Student: The target is a NUDIX hydrolase from Cytophagia: MQSEEILQKFGNKLRVRVCGICIQDDKVLLVNLRHVTRTGDLWCPPGGGMQVGETAPETLIREFEEETGLKIEVGEFMFVNEFTGNSLHAVELFFRVTILGGVLRKGYDPELAQQVLEDVAFLSFEEIHRFQQEELHNLFRYCSSLDELLAIRGYYQLKI

The starting design is a 63-residue minibinder: MSEREKIILLVAMELLKDKDKTDDPEAIYRFYNDLKKGKKPSTDDLSKESRFILSQAIALYLH

Predicted structure:
Amino acid sequence: MQSEEILQKFGNKLRVRVCGICIQDDKVLLVNLRHVTRTGDLWCPPGGGMQVGETAPETLIREFEEETGLKIEVGEFMFVNEFTGNSLHAVELFFRVTILGGVLRKGYDPELAQQVLEDVAFLSFEEIHRFQQEELHNLFRYCSSLDELLAIRGYYQLKI
Amino acid sequence: MSEREKIILLVAMELLKDKDKTDDPEAIYRFYNDLKKGKKPSTDDLSKESRFILSQAIALYLH
Repeated sequence: MQSEEILQKFGNKLRVRVCGICIQDDKVLLVNLRHVTRTGDLWCPPGGGMQVGETAPETLIREFEEETGLKIEVGEFMFVNEFTGNSLHAVELFFRVTILGGVLRKGYDPELAQQVLEDVAFLSFEEIHRFQQEELHNLFRYCSSLDELLAIRGYYQLKI
Repeated sequence: MSEREKIILLVAMELLKDKDKTDDPEAIYRFYNDLKKGKKPSTDDLSKESRFILSQAIALYLH
């Protein structure tokens, strides 16, 4: 596949994602995209791409069950995070969520040809601080504590 | 080639196109060539900036 074909299929397209901020016992629920390369953790809030015909809350409920096994209630909207860089463009909608039920376990992401979710865990900010920025979703550039995370509101952008 | 590998290859190609902003174009070429051969590439030789850009593209497009 030549570079133009890859760009046609994956580049120059706007992607809209929905992410959930789920807190339990002062810890943040994150999923690890470890093993996408040969090295490195990558901890992110659960979530995924919106599909035509699904609202943002419907997307988030589906993605949480798929990725974590949890059933959630979608709460308040928090913030928008926009990423732009050359041919890459994504917009993420962040919501608070609360657990209604289910048993936490590593899930499956059907959007990927190979399963890349290696772990799911509640992490404290002490644990989060031990990771490098390239090992975390960029939202952690906007907060350094649980209180700061839960206070994020508005519109943010990362331009590469 | 998996969707993961295709997106990673796209990011590598964009980094190569903007080589004035990369710290080690030879590391990018090796990463790119590993992907083209269907091998799981290492990020150990990439700069911190390149690793960060790659990780965010992965988080936003593969997740």

Where do they meet?

Tutor: The binder's first helix rests against target Ile6, Leu7 and Phe10 and reaches the target's Asn86 loop. Its third helix lies across target strand residues including Leu42 and Phe83. All structures and binding effects here are predictions, with no binder made or tested.

Student: What does Ile7 to Val do in the first helix?

Tutor: Predicted affinity is essentially unchanged. Valine is one carbon smaller but still touches target Phe10. The starting design remains the current lead.

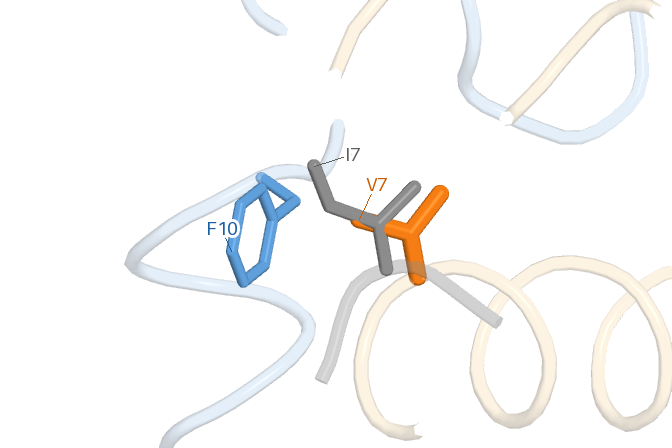
Ile7 to Val beside target Phe10, with the old side chain gray, the new one orange and target residues blue. Only one of the repeated predictions is pictured each time, with dashes for its possible hydrogen bonds; the description keeps to bonds found in a majority of the models.

Student: And Ile7 to Val with Gln56 to Asn, in the third helix?

Tutor: Predicted affinity decreases sharply. Gln56 hydrogen-bonds to the backbones of target Leu136 and Asn138, while the shorter asparagine keeps only the bond to Asn138's side chain. Since Val7 alone is tolerated, lost reach is the likely cause.

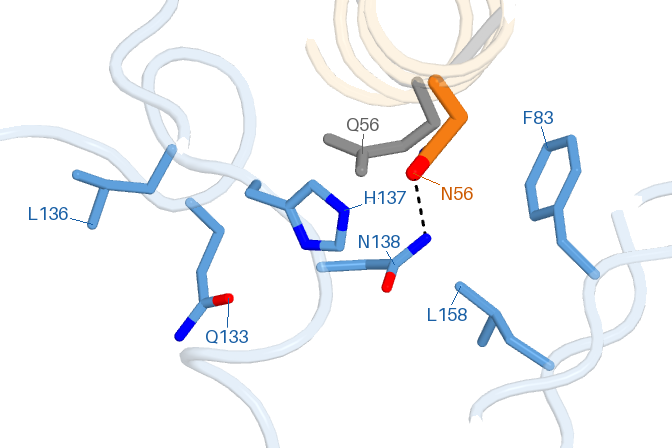
Gln56 to Asn, with target Phe83, Leu136 and Asn138.

Student: What about Ile58 to Leu, further along that helix?

Tutor: Predicted affinity holds steady, and the mutation is dropped. Leucine keeps target Val36 but loses target Leu42, suggesting that this contact is dispensable.

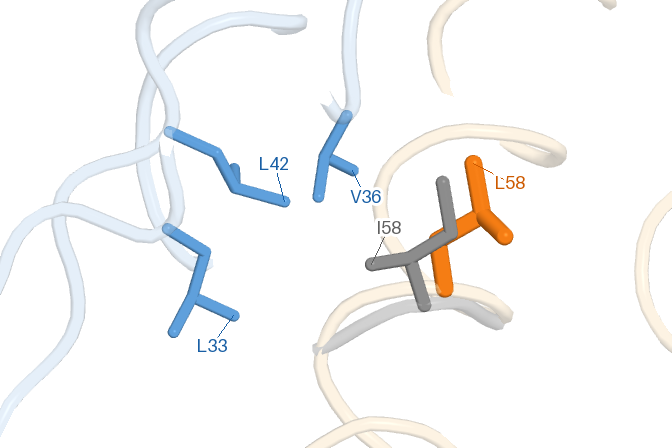
Ile58 to Leu, with target Leu33, Val36 and Leu42.

Student: Suppose Lys17 to Glu, Gln56 to Arg and Ala59 to Pro come together?

Tutor: There is a large decrease in predicted affinity. The variant cannot be placed reliably on the target, so contacts offer no explanation. Proline may disrupt the third helix, and arginine may not fit glutamine's site, but neither is isolated.

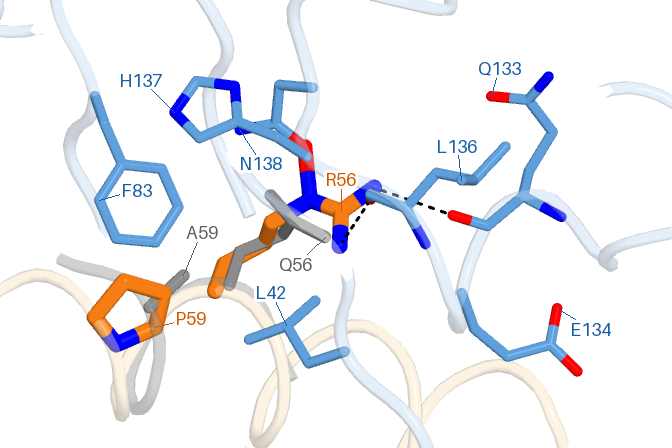
Gln56 to Arg and Ala59 to Pro, with target Leu42, Phe83 and Asn138.

Student: How does Ile8 to Met fare, in the first helix?

Tutor: Predicted affinity increases, making this the current lead. Ile8 touches target Val36, whereas methionine has no lasting partner, so local contacts don't explain it. The benefit may be indirect: binder Glu3 gains a salt bridge to target Lys9.

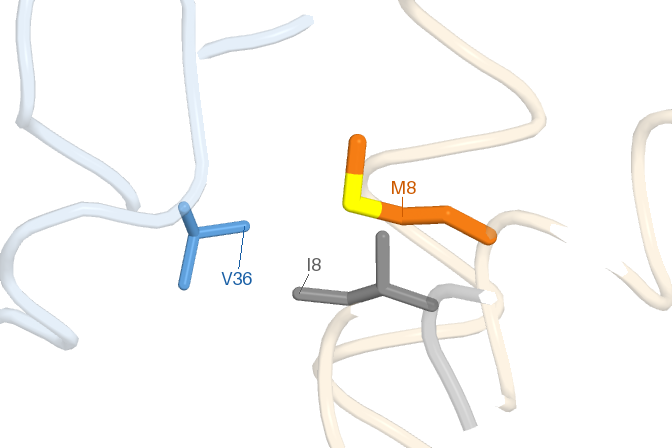
Ile8 to Met, with target Val36.

Student: With Met8 in place, what about Glu14 to Asp?

Tutor: Predicted affinity barely moves, so Glu14 stays. From the first helix, glutamate hydrogen-bonds to the backbones of target Asn86, Ser87 and Leu88. The shorter aspartate keeps only the Asn86 bond and touches target Ile160, which apparently suffices.

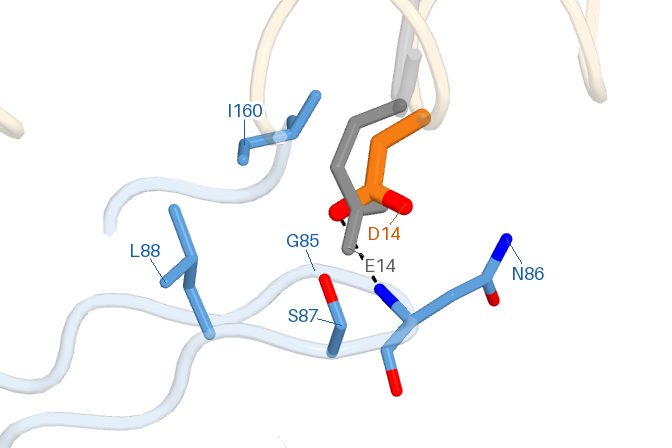
Glu14 to Asp, with target Asn86, Ser87, Leu88 and Ile160.

Student: And Lys6 to Ile with Glu14 to Tyr?

Tutor: This pair decreases predicted affinity greatly. Binder position 6 keeps target Phe10 but loses target Ile6. Tyrosine trades the hydrogen bonds to the target's Asn86 loop for one to target Ile160. That loop may prefer an acidic partner, though either mutation could be responsible.

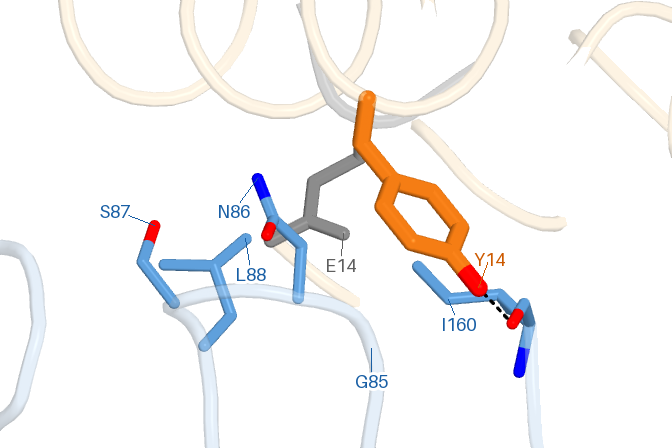
Glu14 to Tyr, with target Gly85, Asn86 and Ile160.

Student: What happens with Pro41 to Ala, in a binder loop?

Tutor: Predicted affinity stays about level, and proline is retained. Neither residue has a steady target contact in this background, which may explain the tolerance.

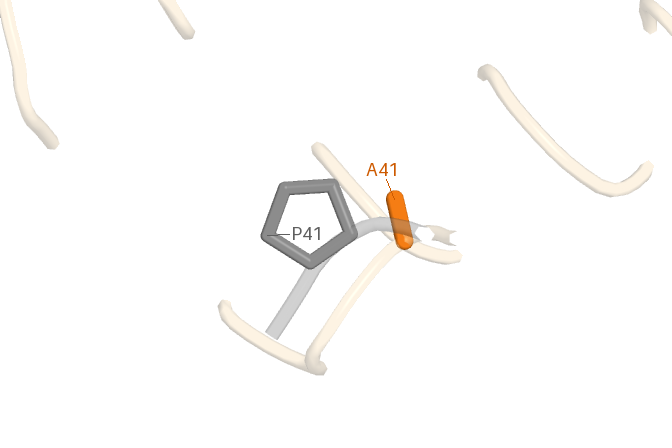
Pro41 to Ala, with no target residue near enough to show.

Student: How about Lys6 to Gln with Ala59 to Ile?

Tutor: Predicted affinity increases, and both join Met8 in the current lead. Ala59 only grazes the target, while isoleucine settles against target Leu42, Cys44 and His137, plausibly filling spare room. Gln6 keeps target Ile6 and Phe10 while removing a positive charge near target Lys9. Either or both could help.

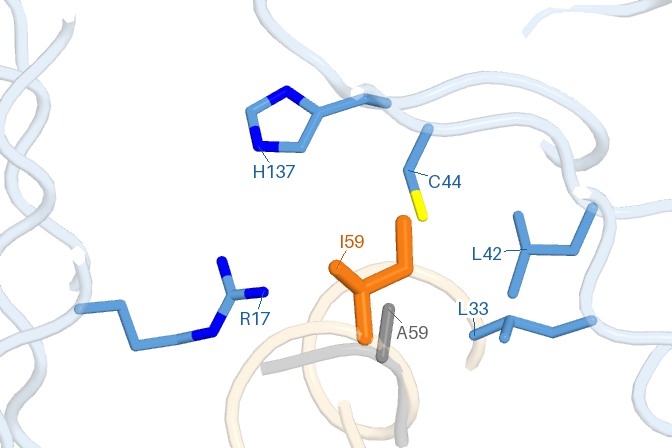
Ala59 to Ile, with target Leu42, Cys44 and His137.

Student: What does Arg51 to Lys do in the third helix?

Tutor: It leaves predicted affinity much the same, so Arg51 stays. Lysine loses the salt bridge to target Glu134 but also avoids the like charge of target Arg38; the effects may cancel.

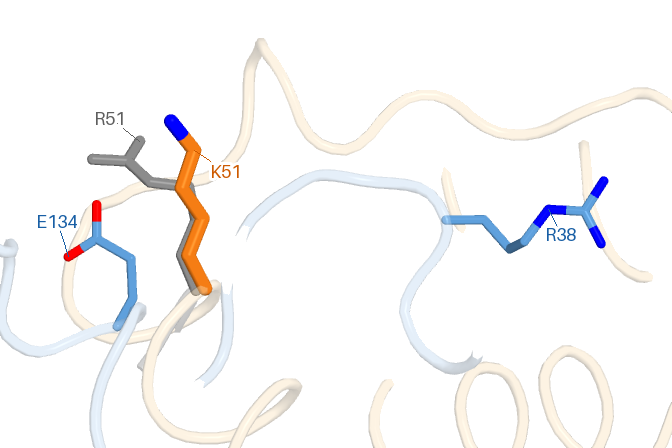
Arg51 to Lys, with target Arg38 and Glu134.

Student: And Leu10 to Phe with Phe52 to Tyr?

Tutor: Predicted affinity decreases. The new phenylalanine keeps leucine's partners and adds target Gly11 and Ser87, but binder Glu14 loses its bonds to the target backbone. Tyr52 loses target Asn138 and Arg141 while gaining target Ile160. Extra bulk at either position may unsettle the fit.

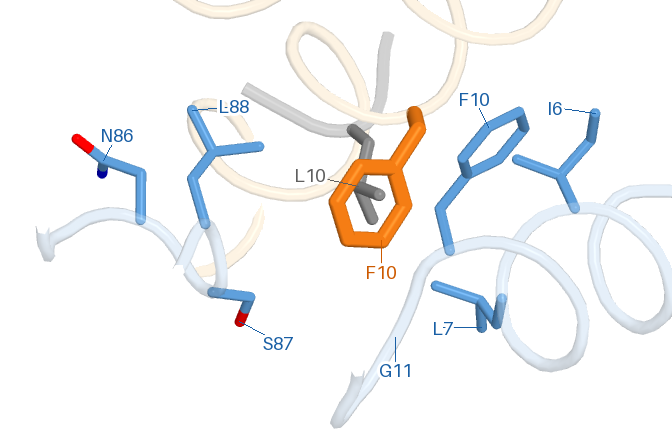
Leu10 to Phe, with target Ile6, Phe10, Gly11 and Ser87.

Student: What about Leu9 to Gly, Glu14 to Arg and Lys17 to Glu, all in the first helix?

Tutor: Predicted affinity decreases steeply. Arg14 still bonds to target Ser87 but lacks glutamate's bonds to the loop backbone. Positions 9 and 17 lose only marginal contacts, though glycine may weaken the helix. Their shares cannot be separated.

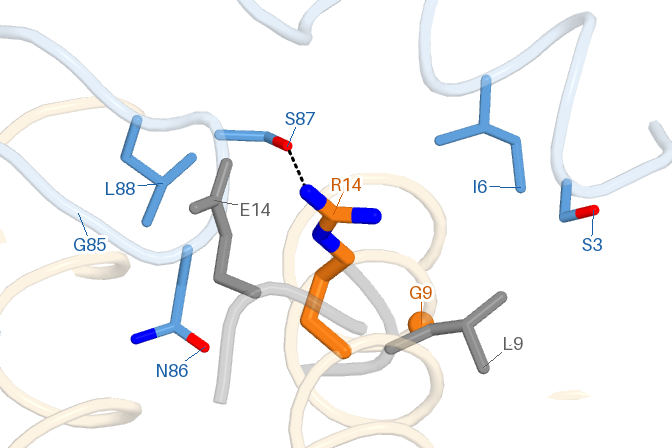
Glu14 to Arg and Leu9 to Gly, with target Ile6, Asn86 and Ser87.

Student: How does Leu60 to Glu fare, late in the third helix?

Tutor: It decreases predicted affinity. Leucine lies against target Arg17, Phe83, Ala90 and Glu92. Glutamate gains a salt bridge to that arginine, but repulsion from target Glu92 and the cost of burying a charge probably outweigh it.

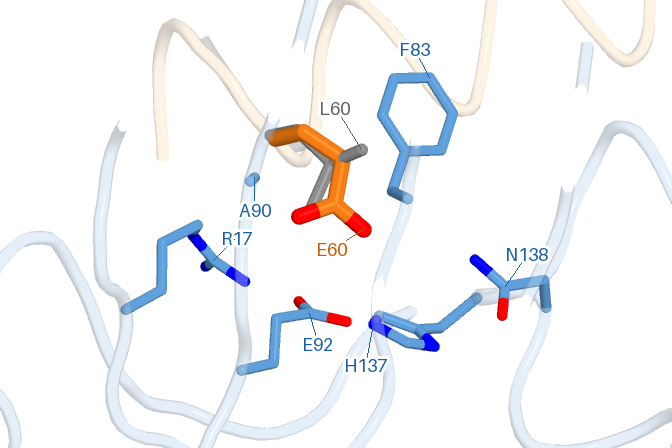
Leu60 to Glu, with target Arg17, Phe83 and Glu92.

Student: And Leu60 to Ile, alongside Asp18 to Ala and Arg51 to Lys?

Tutor: For this variant, predicted affinity decreases. Isoleucine, branching nearer the backbone, loses target Ala90 and Glu92. Lys51 again loses its salt bridge, a change tolerated alone, and loop residue 18 stops brushing target Asn86. Shape at position 60 is a plausible cause, but is not isolated.

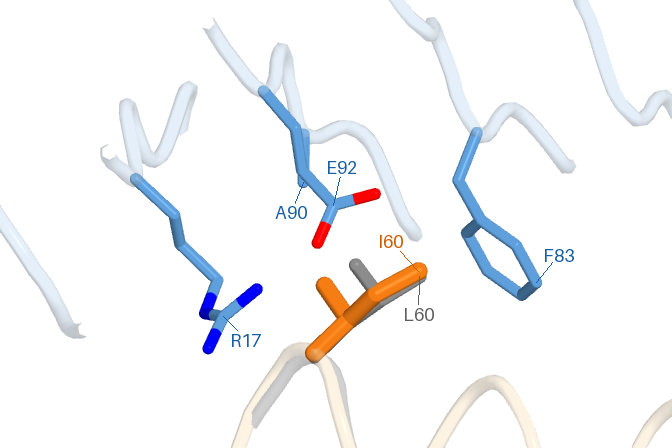
Leu60 to Ile, with target Phe83, Ala90 and Glu92.

Student: What happens with Gln6 to Tyr?

Tutor: Predicted affinity decreases, so Gln6 stays. Tyrosine keeps target Ile6 but exchanges target Phe10 for Ser3, suggesting that the ring fits this helix face less well.

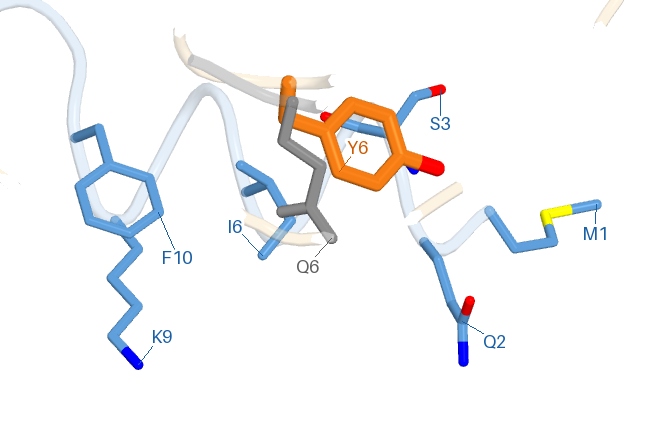
Gln6 to Tyr, with target Ser3, Ile6 and Phe10.

Student: What about Arg4 to Ile, Ile53 to Met and Tyr61 to Phe?

Tutor: Together they increase predicted affinity, and all enter the current lead. Ile4, in the first helix, keeps target Val36. In the third, Met53 retains target Ile160 and adds Leu158. Phe61, lacking the hydroxyl, loses a hydrogen bond to target His89 and also leaves target Phe10, but nestles against target Phe83, His89 and Ala90. Better nonpolar packing may explain the gain, with no single mutation credited.

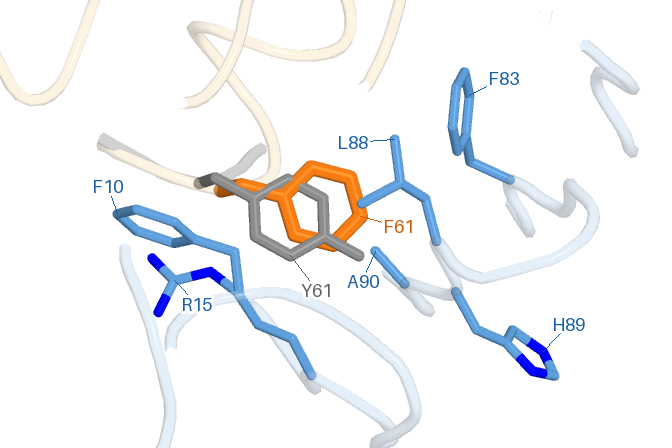
Tyr61 to Phe, with target Phe83, Leu88, His89 and Ala90.

Student: Which design is best overall?

Tutor: That variant, with a large increase in predicted affinity over the start and a confidently modelled interface. It carries Ile4, Gln6, Met8, Met53, Ile59 and Phe61: MSEIEQIMLLVAMELLKDKDKTDDPEAIYRFYNDLKKGKKPSTDDLSKESRFMLSQAIILFLH

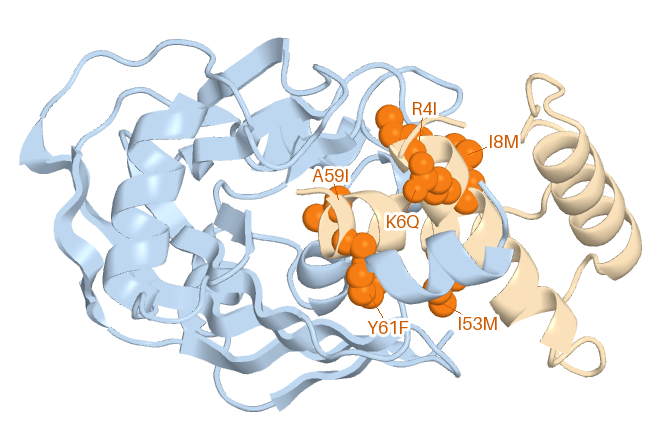
The final complex, with the target pale blue, the binder pale orange and side chains changed from the start as orange spheres.

Student: So what does this target want from a binder?

Tutor: The predictions favor a third helix presenting nonpolar Phe52, Met53, Ile59, Leu60 and Phe61, with Gln56 long enough to hydrogen-bond to the target backbone. Beyond it, binder His63 bonds to target Arg17 and Glu67, though no variant probes it. On the first helix, they favor Gln6 and Leu10 against target Ile6 and Phe10, methionine at 8, and an acidic residue at 14 facing the target's Asn86 loop.

They disfavor tyrosine at binder position 6, glutamate at 60 and, very probably, a shorter side chain at 56. Bulky replacements at 10, 14 or 52, isoleucine at 60, and proline or glycine within the helices also look unfavorable, although that evidence comes only from combined mutations.